Minibinder variants against ribosomal protein S8

The target was ribosomal protein S8 from Ochrophyta.

Target sequence: MVNDTISDMLTRIRNGNLVNHKVVKVDYTRLNYMLTRLLKAEGFIRGYETVKKENQKYIFLYLKYYSTNPKRSVIRGIQRVSKPGLRIYVNKNQIPTIFGNQGIAILSTSNGILTSLQAKELGVGGEVICYIW

Starting binder: DEEEDLLEARRILLIYAKAQAAEDEGLSERDADRVIRRAEEGFEENKEEFVEDVREYWEGDGDDESLERLGESAMERYGLDDYIEELRQ

This is the structural model for those sequences.
């Protein structure tokens, strides 16, 4: 679905990691940019760069891998939670805790795109966008 | 225009140089800067073929595989893989 650019971004990241690509390109949206910044801050990607080409903006993400043999991606999985037609919301008391020691939930809140930990610290709930581990 | 194409190609080259020299792969920040400088110097010496590669990328479908081929072209044209391996010694 064209208007679900977050799902498109997550799919490009997942596919890029599966084939060990160094960089993926996604369309720029405010939400994609905010998610990208959060992925970098949480250590799931090596970095990113915004590029403008004529009338459009893109984000190039530098995918992150462990130095192992065989090479293994830092992002082990991504699961889209809320989607068009089925939005999943939690209040501040329902915010999921860390998936054991393996991952995070990402929420869209009134305070922006936050990890589950950040949302809990601020005492806000929101829409659960995805899980990343 | 031609100047914008040059700036864009240079930026894309530096994106791949940064991705290859990322700190998590064992290069110091100083050595990562050296990789970036090497890419810039190489681009200044021989820019036309990579500019054409970037132009072809944007004229195509812009799919993930063509982006990966563009990055491989950047690394090969400017010898960055070999330079990074040299720095790791």
């Amino acid at each position: 679905m064209v208007n679900d650019t977050i799902s498109d971004m997550l799919t490009r990241i997942r596919n890029g990691n599966l084939v060990n690509h160094k960089v993926v390109k996604v369309d720029y949206t405010r939400l994609n940019y905010m998610l990208t910044r959060l992925l970098k801050a949480e250590g799931f990607i090596r970095g990113y760069e915004t590029v403008k080409k004529e009338n459009q903006k893109y984000i190039f993400l530098y995918l992150k891998y462990y130095s192992t043999n065989p090479k293994r991606s830092v992002i082990r999985g991504i699961q889209r939670v809320s989607k068009p037609g089925l939005r999943i919301y939690v209040n501040k008391n329902q915010i999921p805790t860390i998936f054991g020691n393996q991952g995070i939930a990402i929420l869209s809140t009134s305070n922006g795109i936050l990890t589950s930990l950040q949302a809990k610290e601020l005492g806000v709930g929101g829409e659960v966008i995805c899980y990343i581990w | 225009d031609e100047e914008e194409d040059l700036l864009e190609a240079r930026r894309i080259l530096l994106i791949y140089a940064k991705a290859q020299a990322a700190e998590d792969e064992g290069l110091s920040e100083r050595d990562a800067d050296r990789v970036i400088r090497r890419a810039e110097e190489g681009f200044e010496e021989n820019k036309e073929e990579f500019v054409e590669d970037v132009r072809e990328y944007w004229e195509g479908d812009g799919d993930d595989e063509s982006l990966e081929r563009l990055g491989e072209s950047a690394m090969e044209r400017y010898g960055l893989d070999d330079y990074i391996e040299e720095l790791r010694q």

Every structure here was computed, and every gain, loss or tie is a prediction rather than a measurement.

The first variant was A19Y/L67Y. In the starting binder, Ala19 touched target Tyr62, and Leu67 lay against target Val24, Lys25 and Phe60. The variant underperformed in silico, so the start remained the working design. Tyr19 added target Lys22 and Arg46 and Tyr67 met target Val23 and Phe60, but binder Ile15 lost target Glu49 and Phe60. The larger rings may have displaced helix 1.

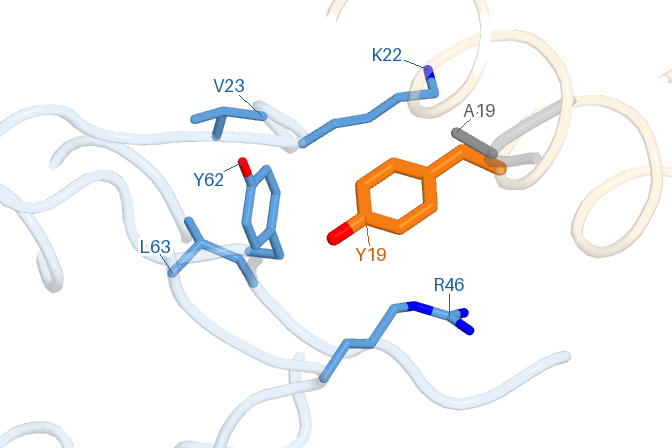
A19Y near target Lys22, Arg46 and Tyr62, with the old binder overlaid on the new pose, the old side chain gray, the new one orange and target residues blue. Here and below, any dashes link polar atoms that lie close in one sampled model; only those that persist from model to model count as bonds in the text.

I15Y/L67V changed Leu67 along with Ile15, which sat on helix 1 against target Val23, Glu49, Phe60 and Tyr62. Predicted binding was far weaker. The binder could not be placed reliably, perhaps because tyrosine was too large for that patch or valine too short at 67.

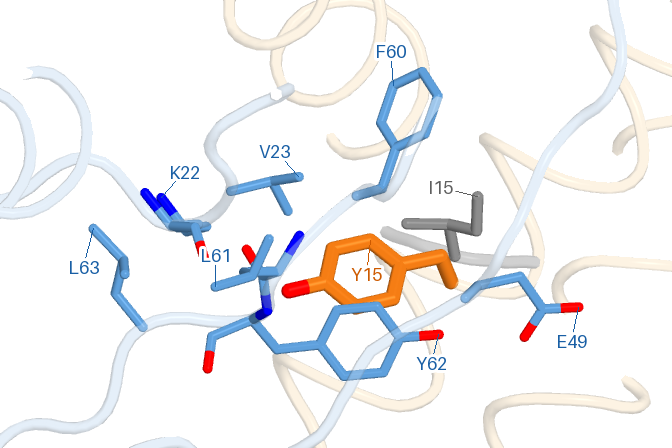
I15Y laid onto the earlier pose, near target Val23, Glu49, Phe60 and Tyr62.

I15V/A19Q shortened the same isoleucine and lengthened the alanine beside target Tyr62. By the model, this variant was less likely to bind. Gln19 reached target Lys22 and Val23, while Val15 lost Val23 and binder Leu67 lost target Phe60, suggesting looser hydrophobic packing.

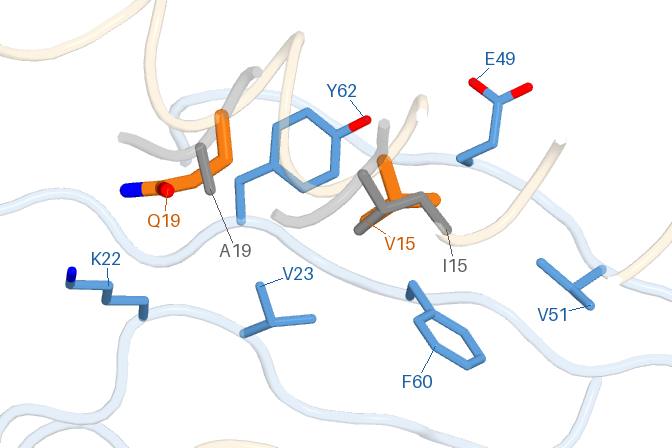
I15V/A19Q with target Lys22, Val23, Phe60 and Tyr62.

W58E/G62Q replaced Trp58 on helix 3, which rested on target Lys53, Tyr58 and Phe60, and the loop residue Gly62, which grazed target Lys25. Predicted binding was about the same, and the mutations were not kept. Glu58 formed a salt bridge with target Lys53 and Gln62 a hydrogen bond with target Lys25, possibly offsetting the lost aromatic packing.

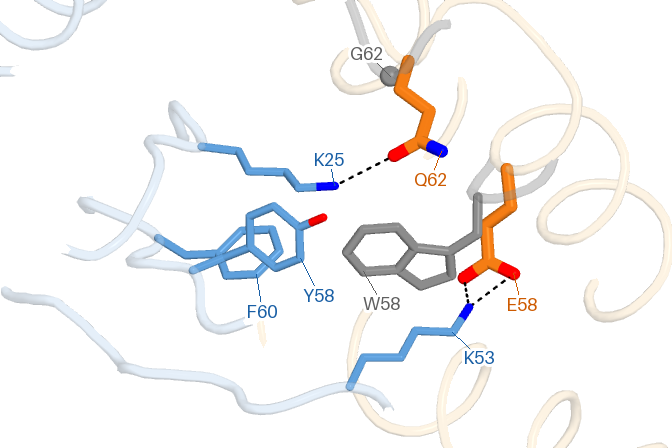
W58E/G62Q with target Lys25, Lys53, Tyr58 and Phe60.

Y57W/G62Y enlarged binder Tyr57 and Gly62, both in marginal contact with target Lys25. It underperformed badly in silico. No dependable pose emerged to explain this, though the bulky rings may have crowded the lysine or distorted the binder's loop.

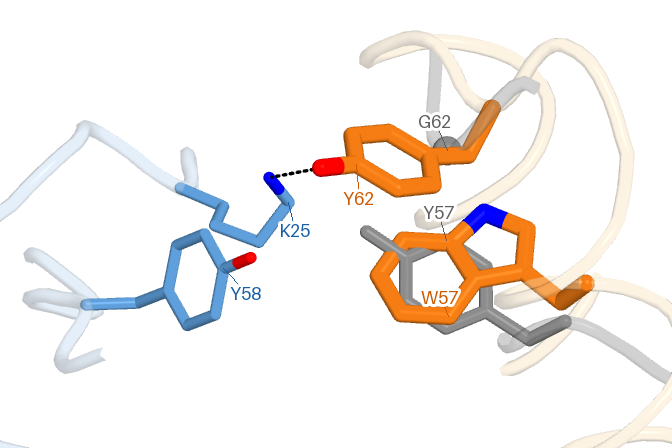
Y57W/G62Y with target Lys25 and Tyr58.

A19T/E68K altered Ala19, next to target Tyr62, and Glu68 on helix 4, next to target His21. The model made this variant far less likely to bind and left its placement uncertain. A branched residue at 19 might have fitted poorly, or Lys68 might have been repelled by target Lys22.

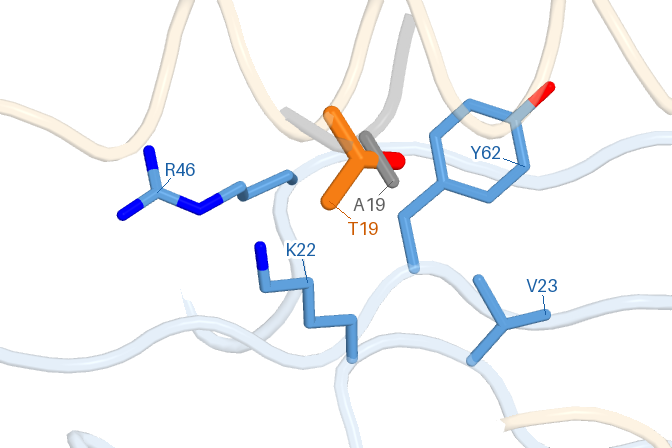
A19T with target Lys22, Val23, Arg46 and Tyr62.

Y16S/A19S put serines on helix 1, where Tyr16 had covered target Val23 and Ala19 had met target Tyr62. Predicted binding was weaker. Ser16 made no lasting contact and Ser19 touched target Lys22 instead of Tyr62. Small polar groups probably suited this partly hydrophobic surface less well.

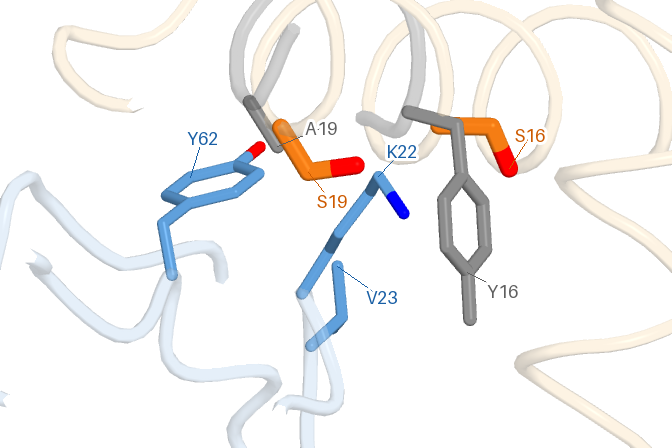
Y16S/A19S with target Lys22, Val23 and Tyr62.

I15K/D24P changed the isoleucine facing target Val23, Glu49, Phe60 and Tyr62, plus Asp24, a loop residue with no stable target contact. The variant underperformed by a wide margin in silico and had no reliable pose. Burying a charge at 15 could have been costly even with Glu49 nearby, and proline could have strained the loop.

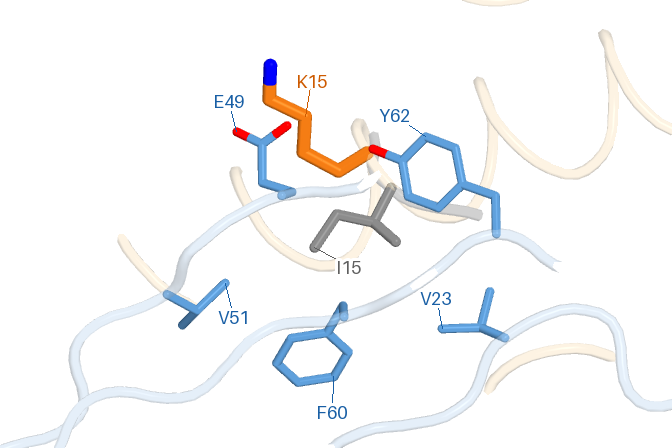
I15K laid onto the earlier pose, near target Val23, Glu49, Phe60 and Tyr62.

I15A/D24E mutated the same pair, the closely packed Ile15 and the unengaged Asp24. Predicted binding was much weaker, and the model settled on no clear complex. Since Asp to Glu is conservative, lost hydrophobic bulk at 15 seemed the likelier cause, although it was not tested alone.

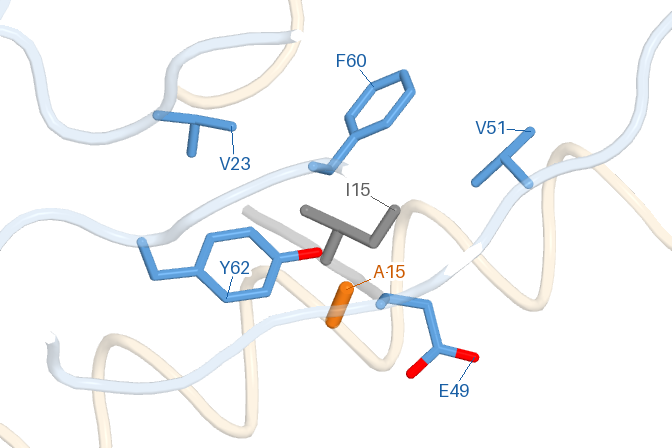
I15A with target Val23, Glu49, Phe60 and Tyr62.

G62D/L70A replaced Gly62, at the edge of target Lys25, and Leu70 on helix 4, which had no regular partner on the target. This variant was less likely to bind, by the model. Asp62 formed a salt bridge with Lys25, but binder Ile15, Trp58 and Leu67 lost target Glu49, Tyr58 and Val24, respectively. Losing the flexible glycine or the leucine's bulk may have shifted the helices.

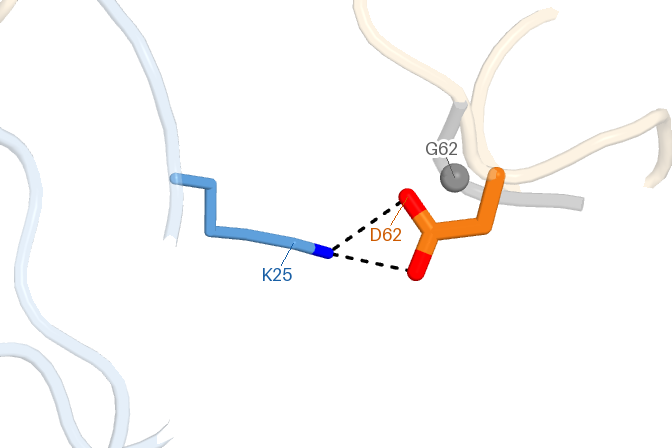
G62D with target Lys25.

D61G/D64N, still made from the starting binder, removed two negative charges. Asp61 lay in a loop without steady target contact, while Asp64 on helix 4 formed a salt bridge with target Arg12. The variant outperformed the start in silico and became the working design. Asn64 gave up the salt bridge, settled against target Val24 and Lys25, and hydrogen-bonded to the Lys25 backbone. The backbone of binder Gly62 also bonded to Lys25, and binder Glu68 paired with target Lys22, though some packing was lost elsewhere. An amide can both donate and accept hydrogen bonds, which probably suited the target strand, and Gly61 may have let the loop adjust.

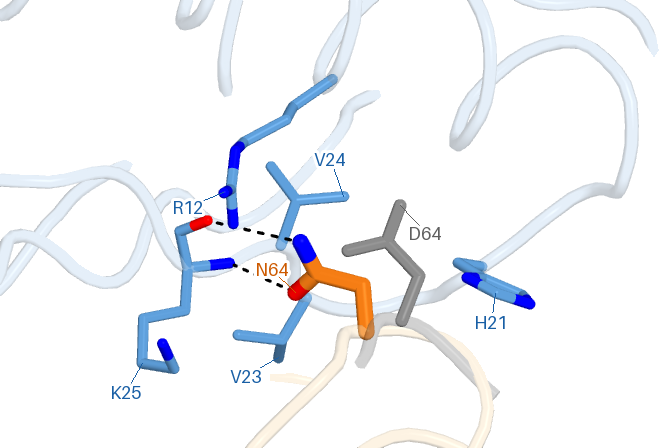
D64N with target Arg12, Val24 and Lys25.

R11Q/E65P changed Arg11 on helix 1, which leaned on target Val51, and Glu65 on helix 4, which brushed target Val19 and His21. Predicted binding was stronger, and both mutations joined the working design. Gln11 kept Val51 and added a hydrogen bond to the backbone of target Thr50, while Pro65 only skimmed His21. Binder Asp5 gained a salt bridge with target Lys53. The new backbone bond may have helped, as may a proline steadying the beginning of helix 4.

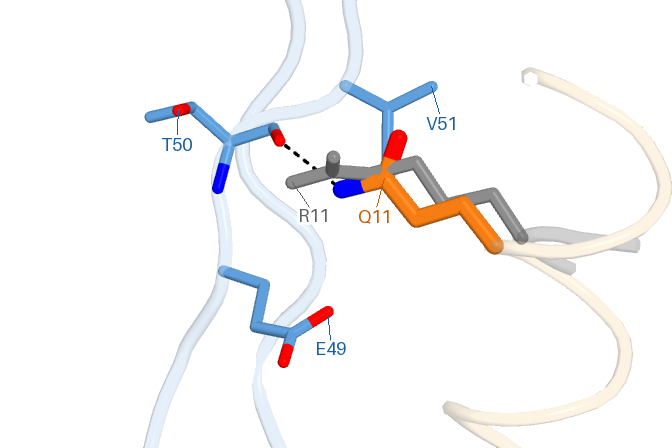
R11Q with target Glu49, Thr50 and Val51.

E25Q/N64S altered the loop residue Glu25, in faint contact with target Ser67, and Asn64, which held target Val24 and Lys25. By the model, the variant was far less likely to bind than the working design, and it was dropped. Gln25 rested on Ser67, but Ser64 kept no steady contact, and the bond from binder Gly62 to target Lys25 disappeared. Serine was probably too short to stand in for asparagine, though the mutation at 25 could have contributed.

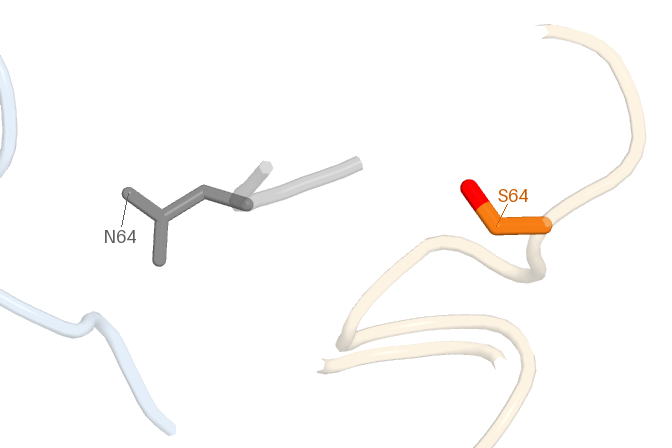
N64S, with the old binder overlaid on the new pose.

S66A/E68Q lay within helix 4, where Ser66 had no consistent target contact and Glu68 touched target His21 and hydrogen-bonded to the backbone of target Lys22. It outperformed the working design in silico and replaced it. Gln68 made the same contacts and Ala66 gained none, so the contacts did not explain the gain. Alanine's preference for helices was one possible factor.

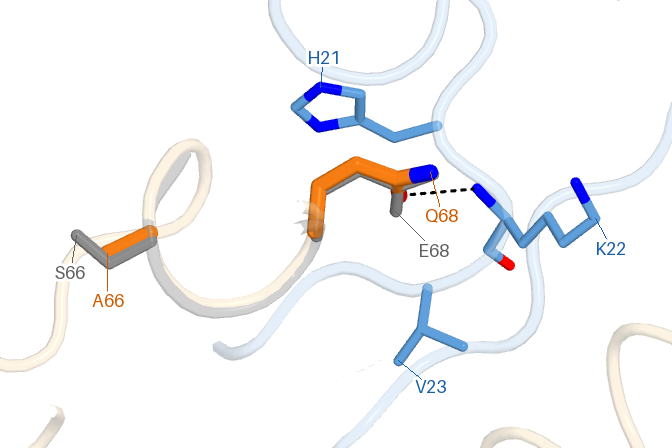
S66A/E68Q with target His21, Lys22 and Val23.

I15L/Y16P changed neighbors on helix 1: Ile15, against target Val23, Glu49, Phe60 and Tyr62, and Tyr16, against Val23. Predicted binding was weaker, and neither mutation was kept. Leu15 retained the isoleucine's partners, but Pro16 left Val23 and scarcely reached target Lys22. Proline may have disturbed the helix as well as removing the ring, although leucine's different shape could also have mattered.

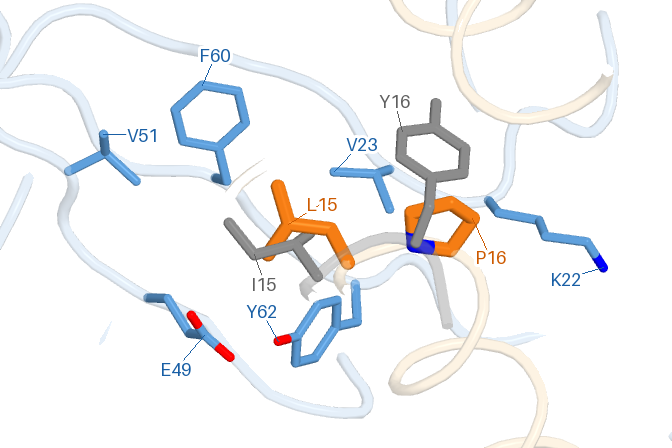
I15L/Y16P with target Lys22, Val23, Phe60 and Tyr62.

I15V/Q68R trimmed Ile15 on that same patch and replaced Gln68, which engaged target His21 and the Lys22 backbone. The variant underperformed in silico and was set aside. Val15 kept the same partners, and Arg68 stayed on His21 but moved its hydrogen bond to the backbone of target Val19. Binder Asp5, Gln20 and Glu25 lost polar links to target Lys53, Lys22 and Ser67, respectively. A looser fit at 15 or a positive charge near Lys22 may have been responsible.

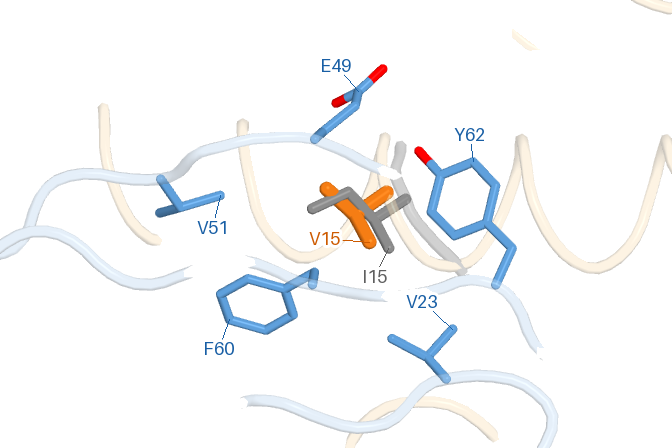
I15V with target Val23, Glu49, Phe60 and Tyr62.

The best design overall carried R11Q/D61G/D64N/E65P/S66A/E68Q. It far outperformed the starting binder in silico, and its interface was predicted with confidence.

Final binder: DEEEDLLEARQILLIYAKAQAAEDEGLSERDADRVIRRAEEGFEENKEEFVEDVREYWEGGGDNPALQRLGESAMERYGLDDYIEELRQ

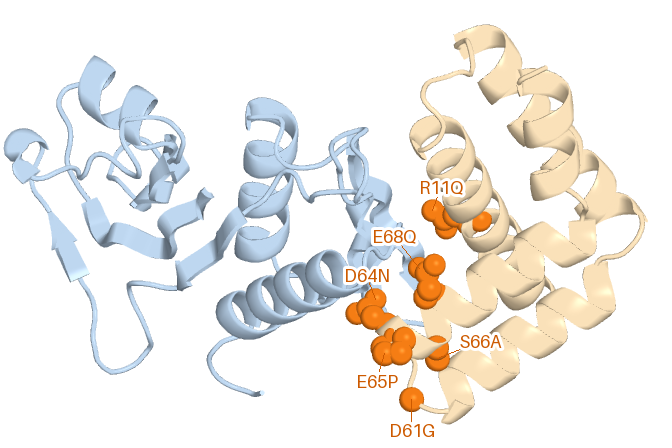
The final complex, with the target pale blue, the binder pale orange and side chains that differ from the start as orange spheres.

Overall, the predictions favored a medium-sized hydrophobic side chain at binder position 15, with isoleucine seated on target Val23, Glu49, Phe60 and Tyr62. Every variant that replaced Ile15, the aromatic Tyr16, the small Ala19 or the aliphatic Leu67 fared worse, although mutations always came in pairs. Binder Trp58 added packing, but a variant with polar residues at 58 and 62 did about as well. Around this core, binder Asp5 and Glu8 paired with target Lys53, and binder Lys18 with target Glu49.

The predictions also favored designs with neutral amides that reached the target's backbone: binder Gln11 to Thr50, Asn64 to Lys25 and Gln68 to Lys22, supported by a glycine at binder position 62. They disfavored variants with a tiny, charged or aromatic residue at binder position 15, serine or proline at 16, added aromatic bulk at 57 and 62, serine at 64, or a positive charge at 68.